The starting design was an antibody Fv set against a largely helical face of its target, a DUF1016 N-terminal domain-containing protein from Micrococcales.

Target: MNELAVPANYPAVLADLRKRVRQARARTQRQVNAELVGLYWSIGTTILTQQNTAGWGAGVVEQLAMDLRATFPDMRGLSRRNLLYMRAFAAAWPEANMHEVVQQPVARNPLGPRHHPSRQARHPR

Starting design: VH: QVQLVESGAEVKKPGSSVKVSCKASGGTLDKYVVSWVRQAPGRGLEWMGRFWFELDVANYAQNFPGRVTITADKSTSTVYMELRSLTSDDTAVYYCARSGLTPDGNVWGQGTMVTVSS VL: AIRMTQSPSTLSASVGDRVTITCRASQTISKYLAWYQQKPGKAPKLLIYDASSLQSGVPSRFSGSGSGTEFTLTISSLQPDDFATYYCQQYYSILYSTFGQGTRLEIK

Co-folded model of the target and the binder:
């Protein structure tokens, strides 16, 4: 510390601000991670449901990967391989609930009726 | 047979951080989920978070607000857990565990003792 | 957050006894429950997954039952190797998992 340049309380103020910045960044990343897991499960659920009920063929997953990547070129993880893994994820967890994540993001989450009609109606938190 | 080998025991001072590694030997992690679970001496198991290798994302227990980061190096089949702002309450054995999308056939590391004392 | 509560916290029993340990979830977790055995100084060992499916290599005297909010682990005839601490775990949430507080099974 420069003995000429800072007030006596400066180290304490700096330590507090460092802590607050770290906490805010970690909280933001935690929310992004939770939203991505929920999205991936939802994509997997959609693929699984449409293949079982609407006769989506073997090539539809590849077409979906191509179309999603074209729409979201800055987003990683939308490869055919990853979409098939998302389907496997949904198949292993068909009764699991994402309700809490979708409804409890950082303070700005609108908590109104946003549930998909399929799977979330049975698991309130 | 896959084995999970964790890094060695650590002694840390309050306020510091620890980073524990978990490496797969005799197998890979690239299609798996790796969880971190800790156990304070004489206490129960506490789930901390997990890393999804195929999704390249981690998610965390809410009782470690902003203190835990789980990362992976796919090229070395290694997962890392970093716990920051340590207190004496963080003294525990830290386990990694590998599973598929369901817990059947899961494999546990040997545990890493982390002691936090001045 | 989904809380898991085990009962009893400690159980004394003799070799040959039939033992039942209960795990209750604070909300439905469907079948997404696992049971683990842990001996001192060792990592937990999976016994039961999906409430009632026996993990490969686990003796058939272990069984699990239940769905929704109430689950049991049963050991039909205790062996000396079975004295340990037992934990239940929910994995119904895709965002986190929770363990019960544990049940210590002691020799009487």

Every structure and outcome here was computed rather than measured, and real binding may differ. Binder residues carry H: or L: for the heavy or light chain, target residues have no prefix, and numbering runs sequentially along each chain.

H:Trp52 and H:Leu55 in CDR-H2, H:Leu101 in CDR-H3 and L:Ile94 in CDR-L3 gathered around Phe89, within an aromatic patch that included Tyr40, Trp41, Tyr85 and Trp93. At one edge, Arg81 formed a salt bridge with H:Glu54 and lay near the similarly charged H:Lys31. At another, the light chain hydrogen-bonded to Glu95. Each candidate was built on, and compared with, the best design so far, called the parent sequence.

In terms of predicted binding, L:Tyr91Ile with L:Tyr92Met made the first candidate inferior to the parent sequence. In CDR-L3, L:Tyr91 had only grazed Trp93, while L:Tyr92 had hydrogen-bonded to the Glu95 backbone and rested against Ala96 and Asn97. The aromatic rings may have supported this loop, but no reliable pose emerged to show it.

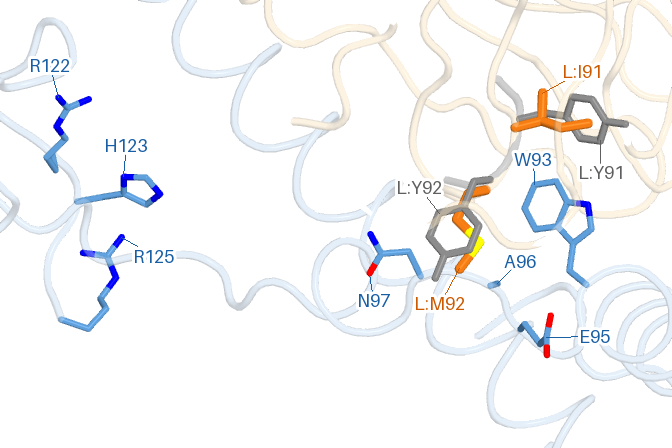
L:Tyr91Ile and L:Tyr92Met near Trp93, Glu95, Ala96 and Asn97, with old side chains gray, new ones orange and target residues blue. Only one of the repeated predictions is pictured each time, with dashes for its possible hydrogen bonds; the text follows the consensus of the predictions, so the two can differ.

For H:Leu55Val with L:Ser93Asp, the computed result was a large loss of binding. H:Leu55 had nestled among Tyr40, Tyr85 and Phe89, whereas L:Ser93 in CDR-L3 hardly met Trp93. Valine may have been too short for that aromatic cluster, though the candidate could not be placed confidently and the added charge might also have mattered.

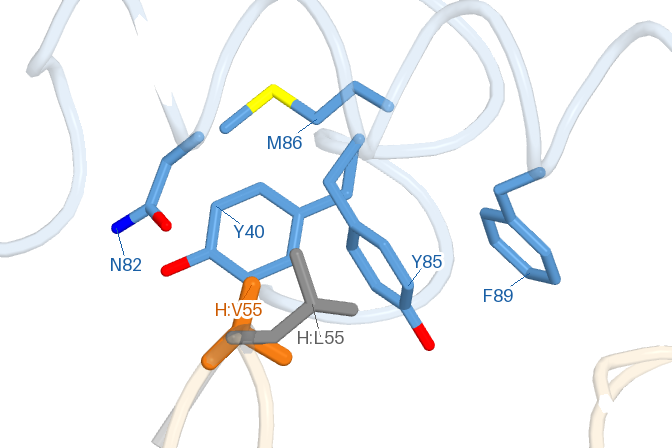
H:Leu55Val among Tyr40, Tyr85 and Phe89.

With H:Glu54Asp and L:Leu95Val, the modelled complex seemed more loosely bound. Both substitutions shortened a contacting side chain: the glutamate had reached Arg81 and Tyr85, and the CDR-L3 leucine had covered Ala34 and Val37. Lost reach was a plausible cause, but the new pose was too uncertain to confirm it.

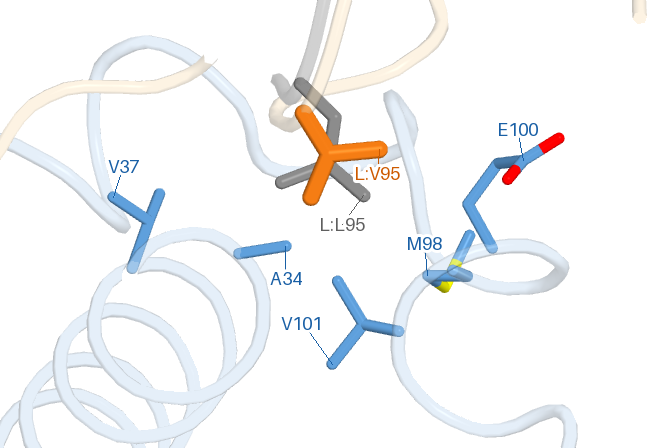
L:Leu95Val beside Ala34, Val37 and Val101.

As I read the prediction, H:Trp52Phe with L:Tyr32Arg was a gain for binding. The smaller ring kept its contact with Phe89. In CDR-L1, a tyrosine that had skimmed Ala92, Pro94 and Glu95 gave way to an arginine that hydrogen-bonded to the Ala92 backbone, a good match for a carbonyl at a helix end. The pose shifted, and the backbone hydrogen bond to Trp93 passed from H:Leu101 to L:Tyr91. Both substitutions were carried forward, their contributions unresolved.

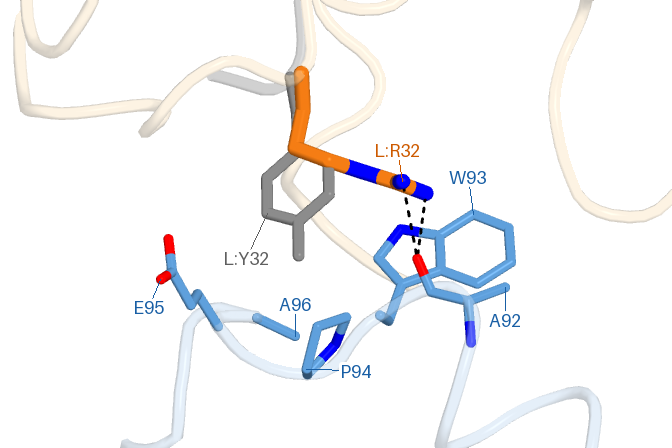
L:Tyr32Arg near Ala92, Trp93, Pro94 and Glu95.

H:Leu55Lys with L:Tyr96His was expected to lower affinity sharply. L:Tyr96 in CDR-L3 had only brushed Glu100, so I suspected the cost of burying lysine's charge where leucine had met Tyr40, Tyr85 and Phe89. With paired substitutions and no trustworthy pose, that remained an inference.

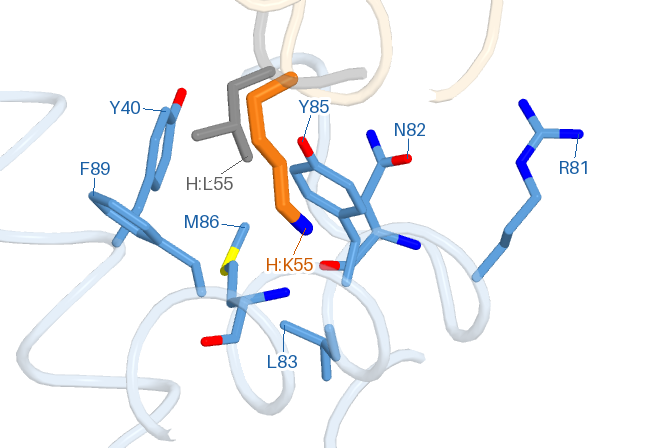
H:Leu55Lys laid onto the parent's pose, among Tyr40, Tyr85 and Phe89.

My guess from the model was that H:Glu54Gln strengthened binding. Glutamine stayed against Tyr85 and exchanged the Arg81 salt bridge for a hydrogen bond to Asn82. A neutral amide is easier to pull out of water than a carboxylate, which may have outweighed the lost charge pair. The substitution joined the parent sequence.

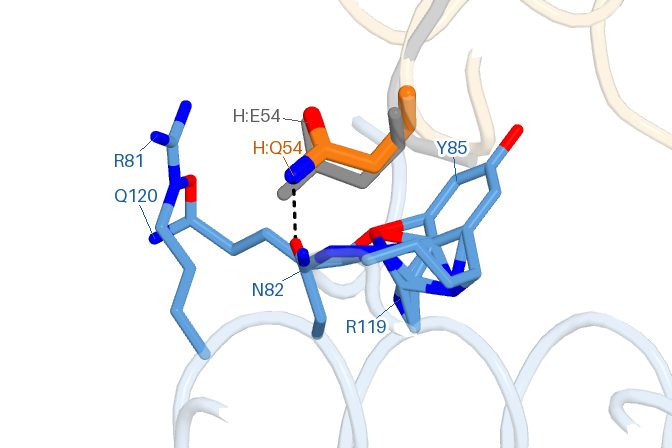
H:Glu54Gln beside Arg81, Asn82 and Tyr85.

H:Lys31Gly with H:Val33Ile, both in CDR-H1, made the binder superior to the parent sequence in predicted binding. The lysine had made only glancing contact with Arg81 and Tyr85, whereas glycine hydrogen-bonded to Tyr85 through its backbone. Isoleucine remained peripheral, touching Trp93 lightly as well as Tyr85. Removing a positive charge near Arg81 may have helped, although neither substitution was tested alone. Both were kept, despite the loss of a backbone hydrogen bond from H:Ala58 to Asn33.

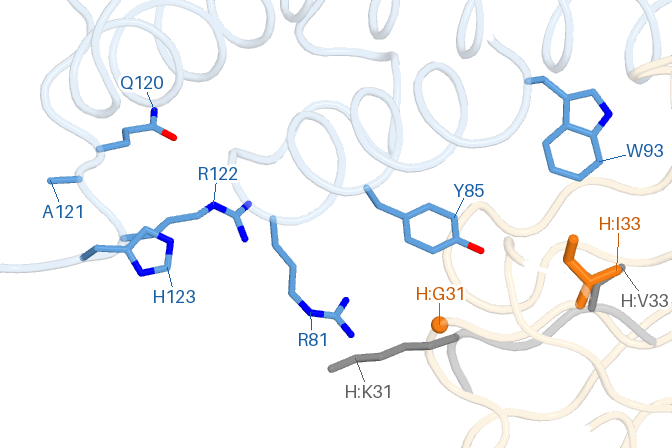
H:Lys31Gly and H:Val33Ile near Arg81, Tyr85 and Trp93.

For H:Tyr32Arg with H:Ala58Val, the result was a loss in computed binding. Valine restored the CDR-H2 backbone bond to Asn33, but arginine gave up the CDR-H1 tyrosine's faint contact with Tyr85. The binder moved and H:Gln54 lost a contact with Arg81, so the recovered bond apparently did not cover the costs elsewhere.

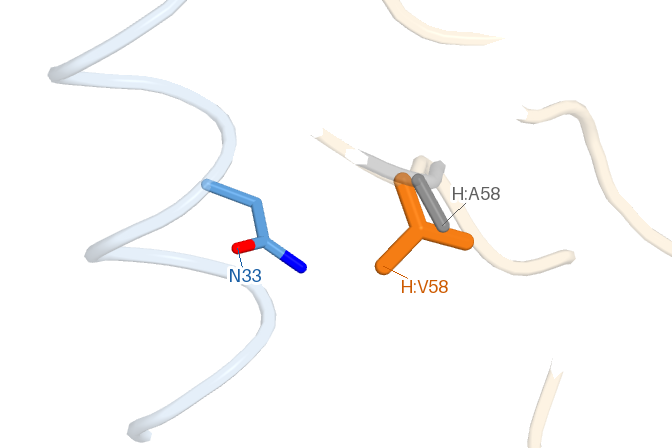
H:Ala58Val beside Asn33, with the parent laid onto the new pose.

With H:Leu55Ala alone, the predicted complex seemed less tightly bound. Leucine had by then been contacting Tyr40, Asn82, Tyr85 and Met86; alanine reached only Tyr40, and the pose changed. This suggested a pocket needing nonpolar bulk, consistent with the valine and lysine candidates.

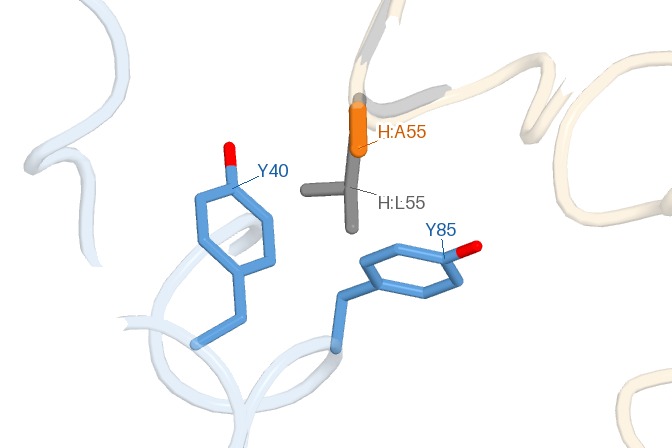
H:Leu55Ala beside Tyr40 and Tyr85, with the parent laid onto the new pose.

The way I saw it, H:Ile33Thr with H:Leu101Glu was a loss for modelled binding. H:Leu101 had lain across Tyr85, Ala88, Phe89 and Trp93, but glutamate met just Ala88 and Ala92 in a shifted pose. Threonine also lost isoleucine's light touch on Trp93. Both substitutions added polarity at a surface that probably preferred hydrocarbon.

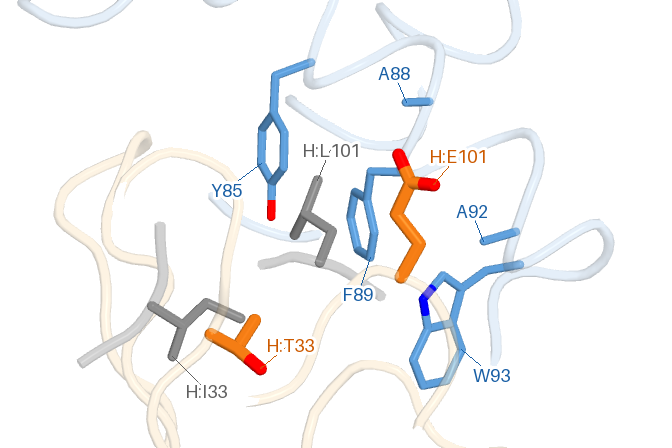
H:Leu101Glu and H:Ile33Thr near Tyr85, Ala88, Phe89, Ala92 and Trp93.

L:Arg32Ile was expected to lower affinity for the target. Arginine had bonded to the Ala92 backbone and leaned on Trp93, while isoleucine found no lasting contact and the binder moved. The position seemed to reward length and a hydrogen-bond donor, and isoleucine offered neither.

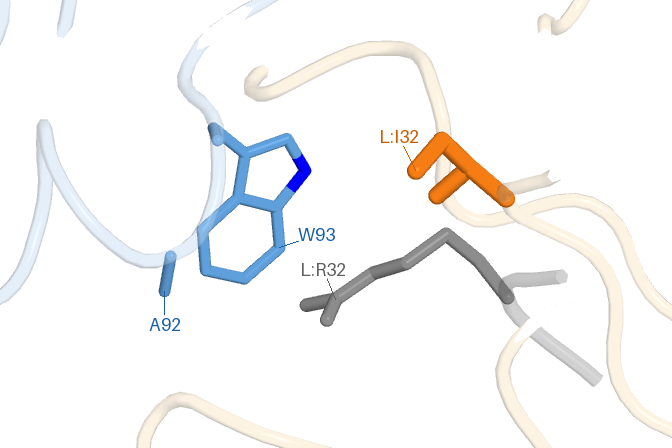
L:Arg32Ile near Ala92 and Trp93.

My reading of the model was that L:Ile94Leu left binding essentially unchanged. Both isomers contacted Val37, Trp41, Phe89 and Trp93, with leucine trading Val101 for Ala96. Similar nonpolar volume apparently mattered more than branching, and the parent sequence kept isoleucine.

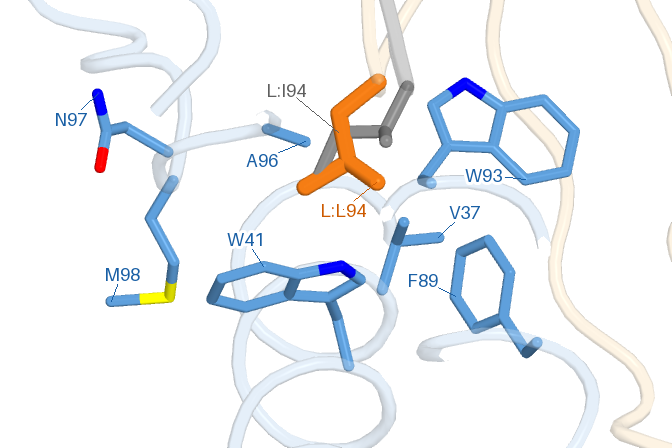
L:Ile94Leu among Val37, Trp41, Phe89 and Trp93, with the parent laid onto the new pose.

In predicted binding, H:Asp30Lys with L:Ser93Arg left the candidate inferior to the parent sequence. Arginine turned serine's hydrogen bond with Glu100 into a salt bridge. In CDR-H1, however, lysine replaced aspartate's salt bridge to Arg81 with a meeting of positive charges. That repulsion, or the accompanying change of pose, may have outweighed the new attraction.

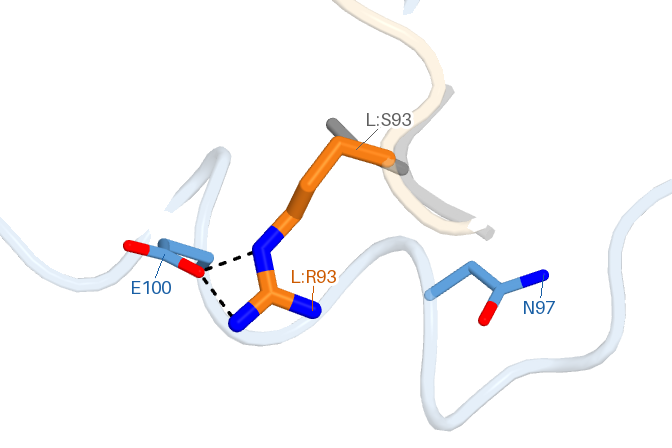
L:Ser93Arg near Asn97 and Glu100.

For H:Ser99Arg with L:Tyr96Ser, computed binding came out level with the parent sequence. The new CDR-H3 arginine just reached Trp93, where serine had made no consistent contact, and neither residue at L:96 engaged the target steadily. Both sites seemed peripheral, and neither substitution was adopted.

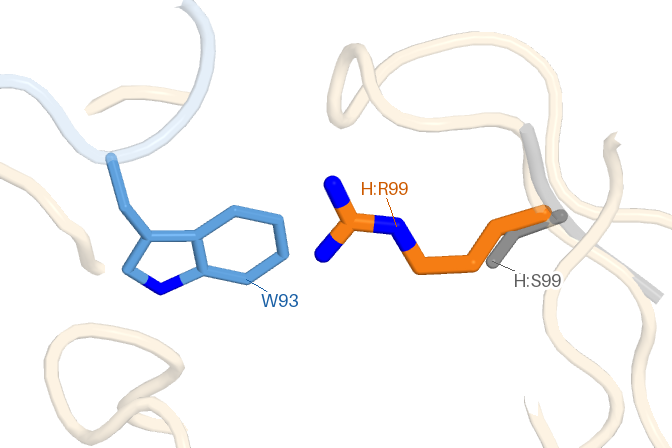
H:Ser99Arg near Trp93.

With H:Asp104Glu and L:Tyr91His, the modelled complex seemed about as tightly bound as before. Neither acid at that CDR-H3 position held onto the target. L:91 bonded to Trp93 through its backbone, which probably explained why histidine could stand in. Contacts gained elsewhere brought no clear benefit, and the parent sequence stood.

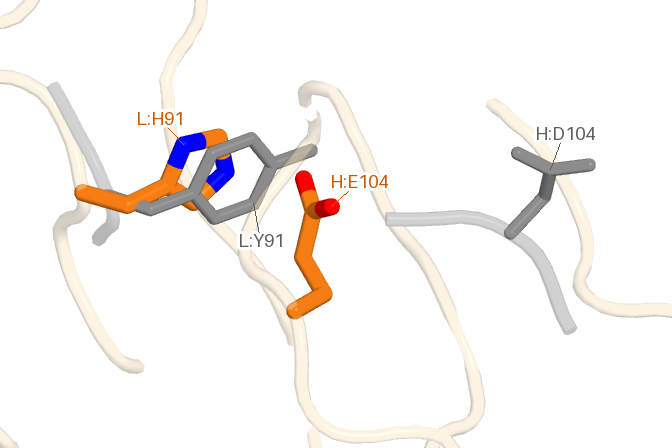
L:Tyr91His and H:Asp104Glu, with no target residue close enough to draw.

As I read the prediction, H:Leu101Trp with L:Arg32Tyr was a large loss for binding. Tryptophan kept leucine's partners and added Ala92 and Pro124, while the restored tyrosine bonded to Glu95 in place of arginine's hold on Ala92 and Trp93. Those contacts alone did not explain so steep a fall. The pose shifted, perhaps to accommodate the bulky ring, and removing this arginine had already looked costly.

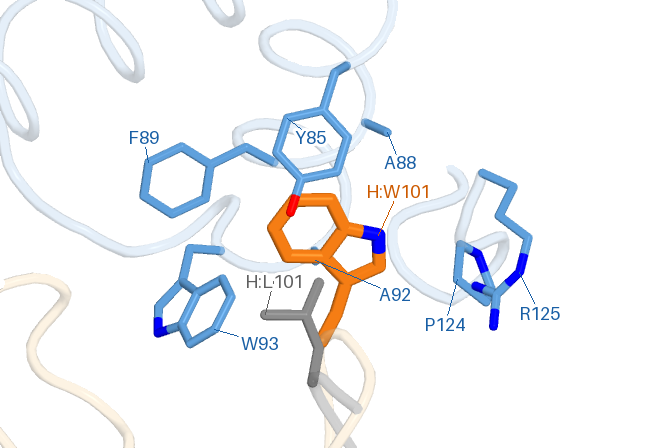
H:Leu101Trp among Tyr85, Phe89, Ala92, Trp93 and Pro124.

H:Asp30Gln was expected to leave affinity roughly intact. Glutamine only skirted Arg81, giving up the salt bridge, and the bond from H:Gly31 to Tyr85 vanished as L:Ser93 gained a backbone bond to Trp93. The salt bridge therefore seemed dispensable when its replacement was neutral. The parent sequence retained aspartate.

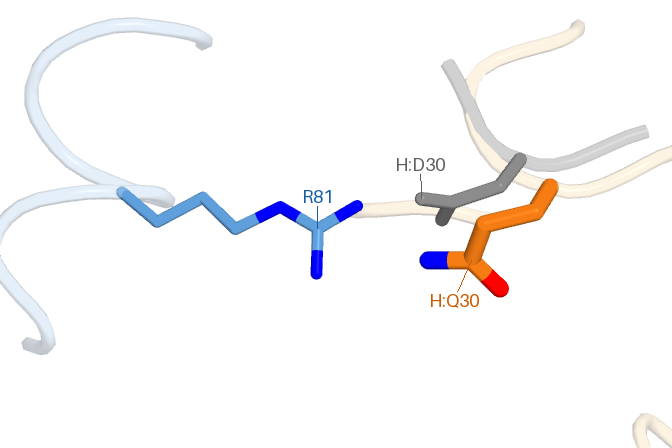
H:Asp30Gln beside Arg81.

The best design overall carried H:Lys31Gly, H:Val33Ile, H:Trp52Phe, H:Glu54Gln and L:Tyr32Arg. It was predicted to bind far better than the starting design, with a confidently modelled interface.

Final design: VH: QVQLVESGAEVKKPGSSVKVSCKASGGTLDGYIVSWVRQAPGRGLEWMGRFFFQLDVANYAQNFPGRVTITADKSTSTVYMELRSLTSDDTAVYYCARSGLTPDGNVWGQGTMVTVSS VL: AIRMTQSPSTLSASVGDRVTITCRASQTISKRLAWYQQKPGKAPKLLIYDASSLQSGVPSRFSGSGSGTEFTLTISSLQPDDFATYYCQQYYSILYSTFGQGTRLEIK

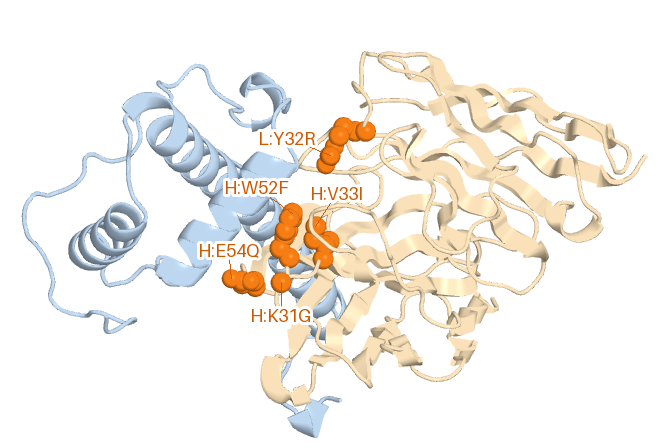
The final complex, with the target pale blue, the binder pale orange and side chains that differ from the start as orange spheres.

Taken together, the predictions favored medium-sized nonpolar side chains on the target's aromatic patch: leucine at H:55 and H:101, and isoleucine or leucine at L:94, accompanied by H:Phe52 and L:Leu95. Around that core they favored hydrogen bonds, particularly from L:Arg32 to the Ala92 backbone and from neutral H:Gln54 to Asn82. Near Arg81, aspartate or glutamine served at H:30, while H:Gly31 and H:Ile33 helped as a pair.

The clearest things to avoid were shrinking H:Leu55 and replacing L:Arg32 with a short nonpolar residue. Paired substitutions also argued, less directly, against charge at H:55 or H:101, tryptophan at H:101, added positive charge in CDR-H1, and removing both aromatic rings at L:91 and L:92.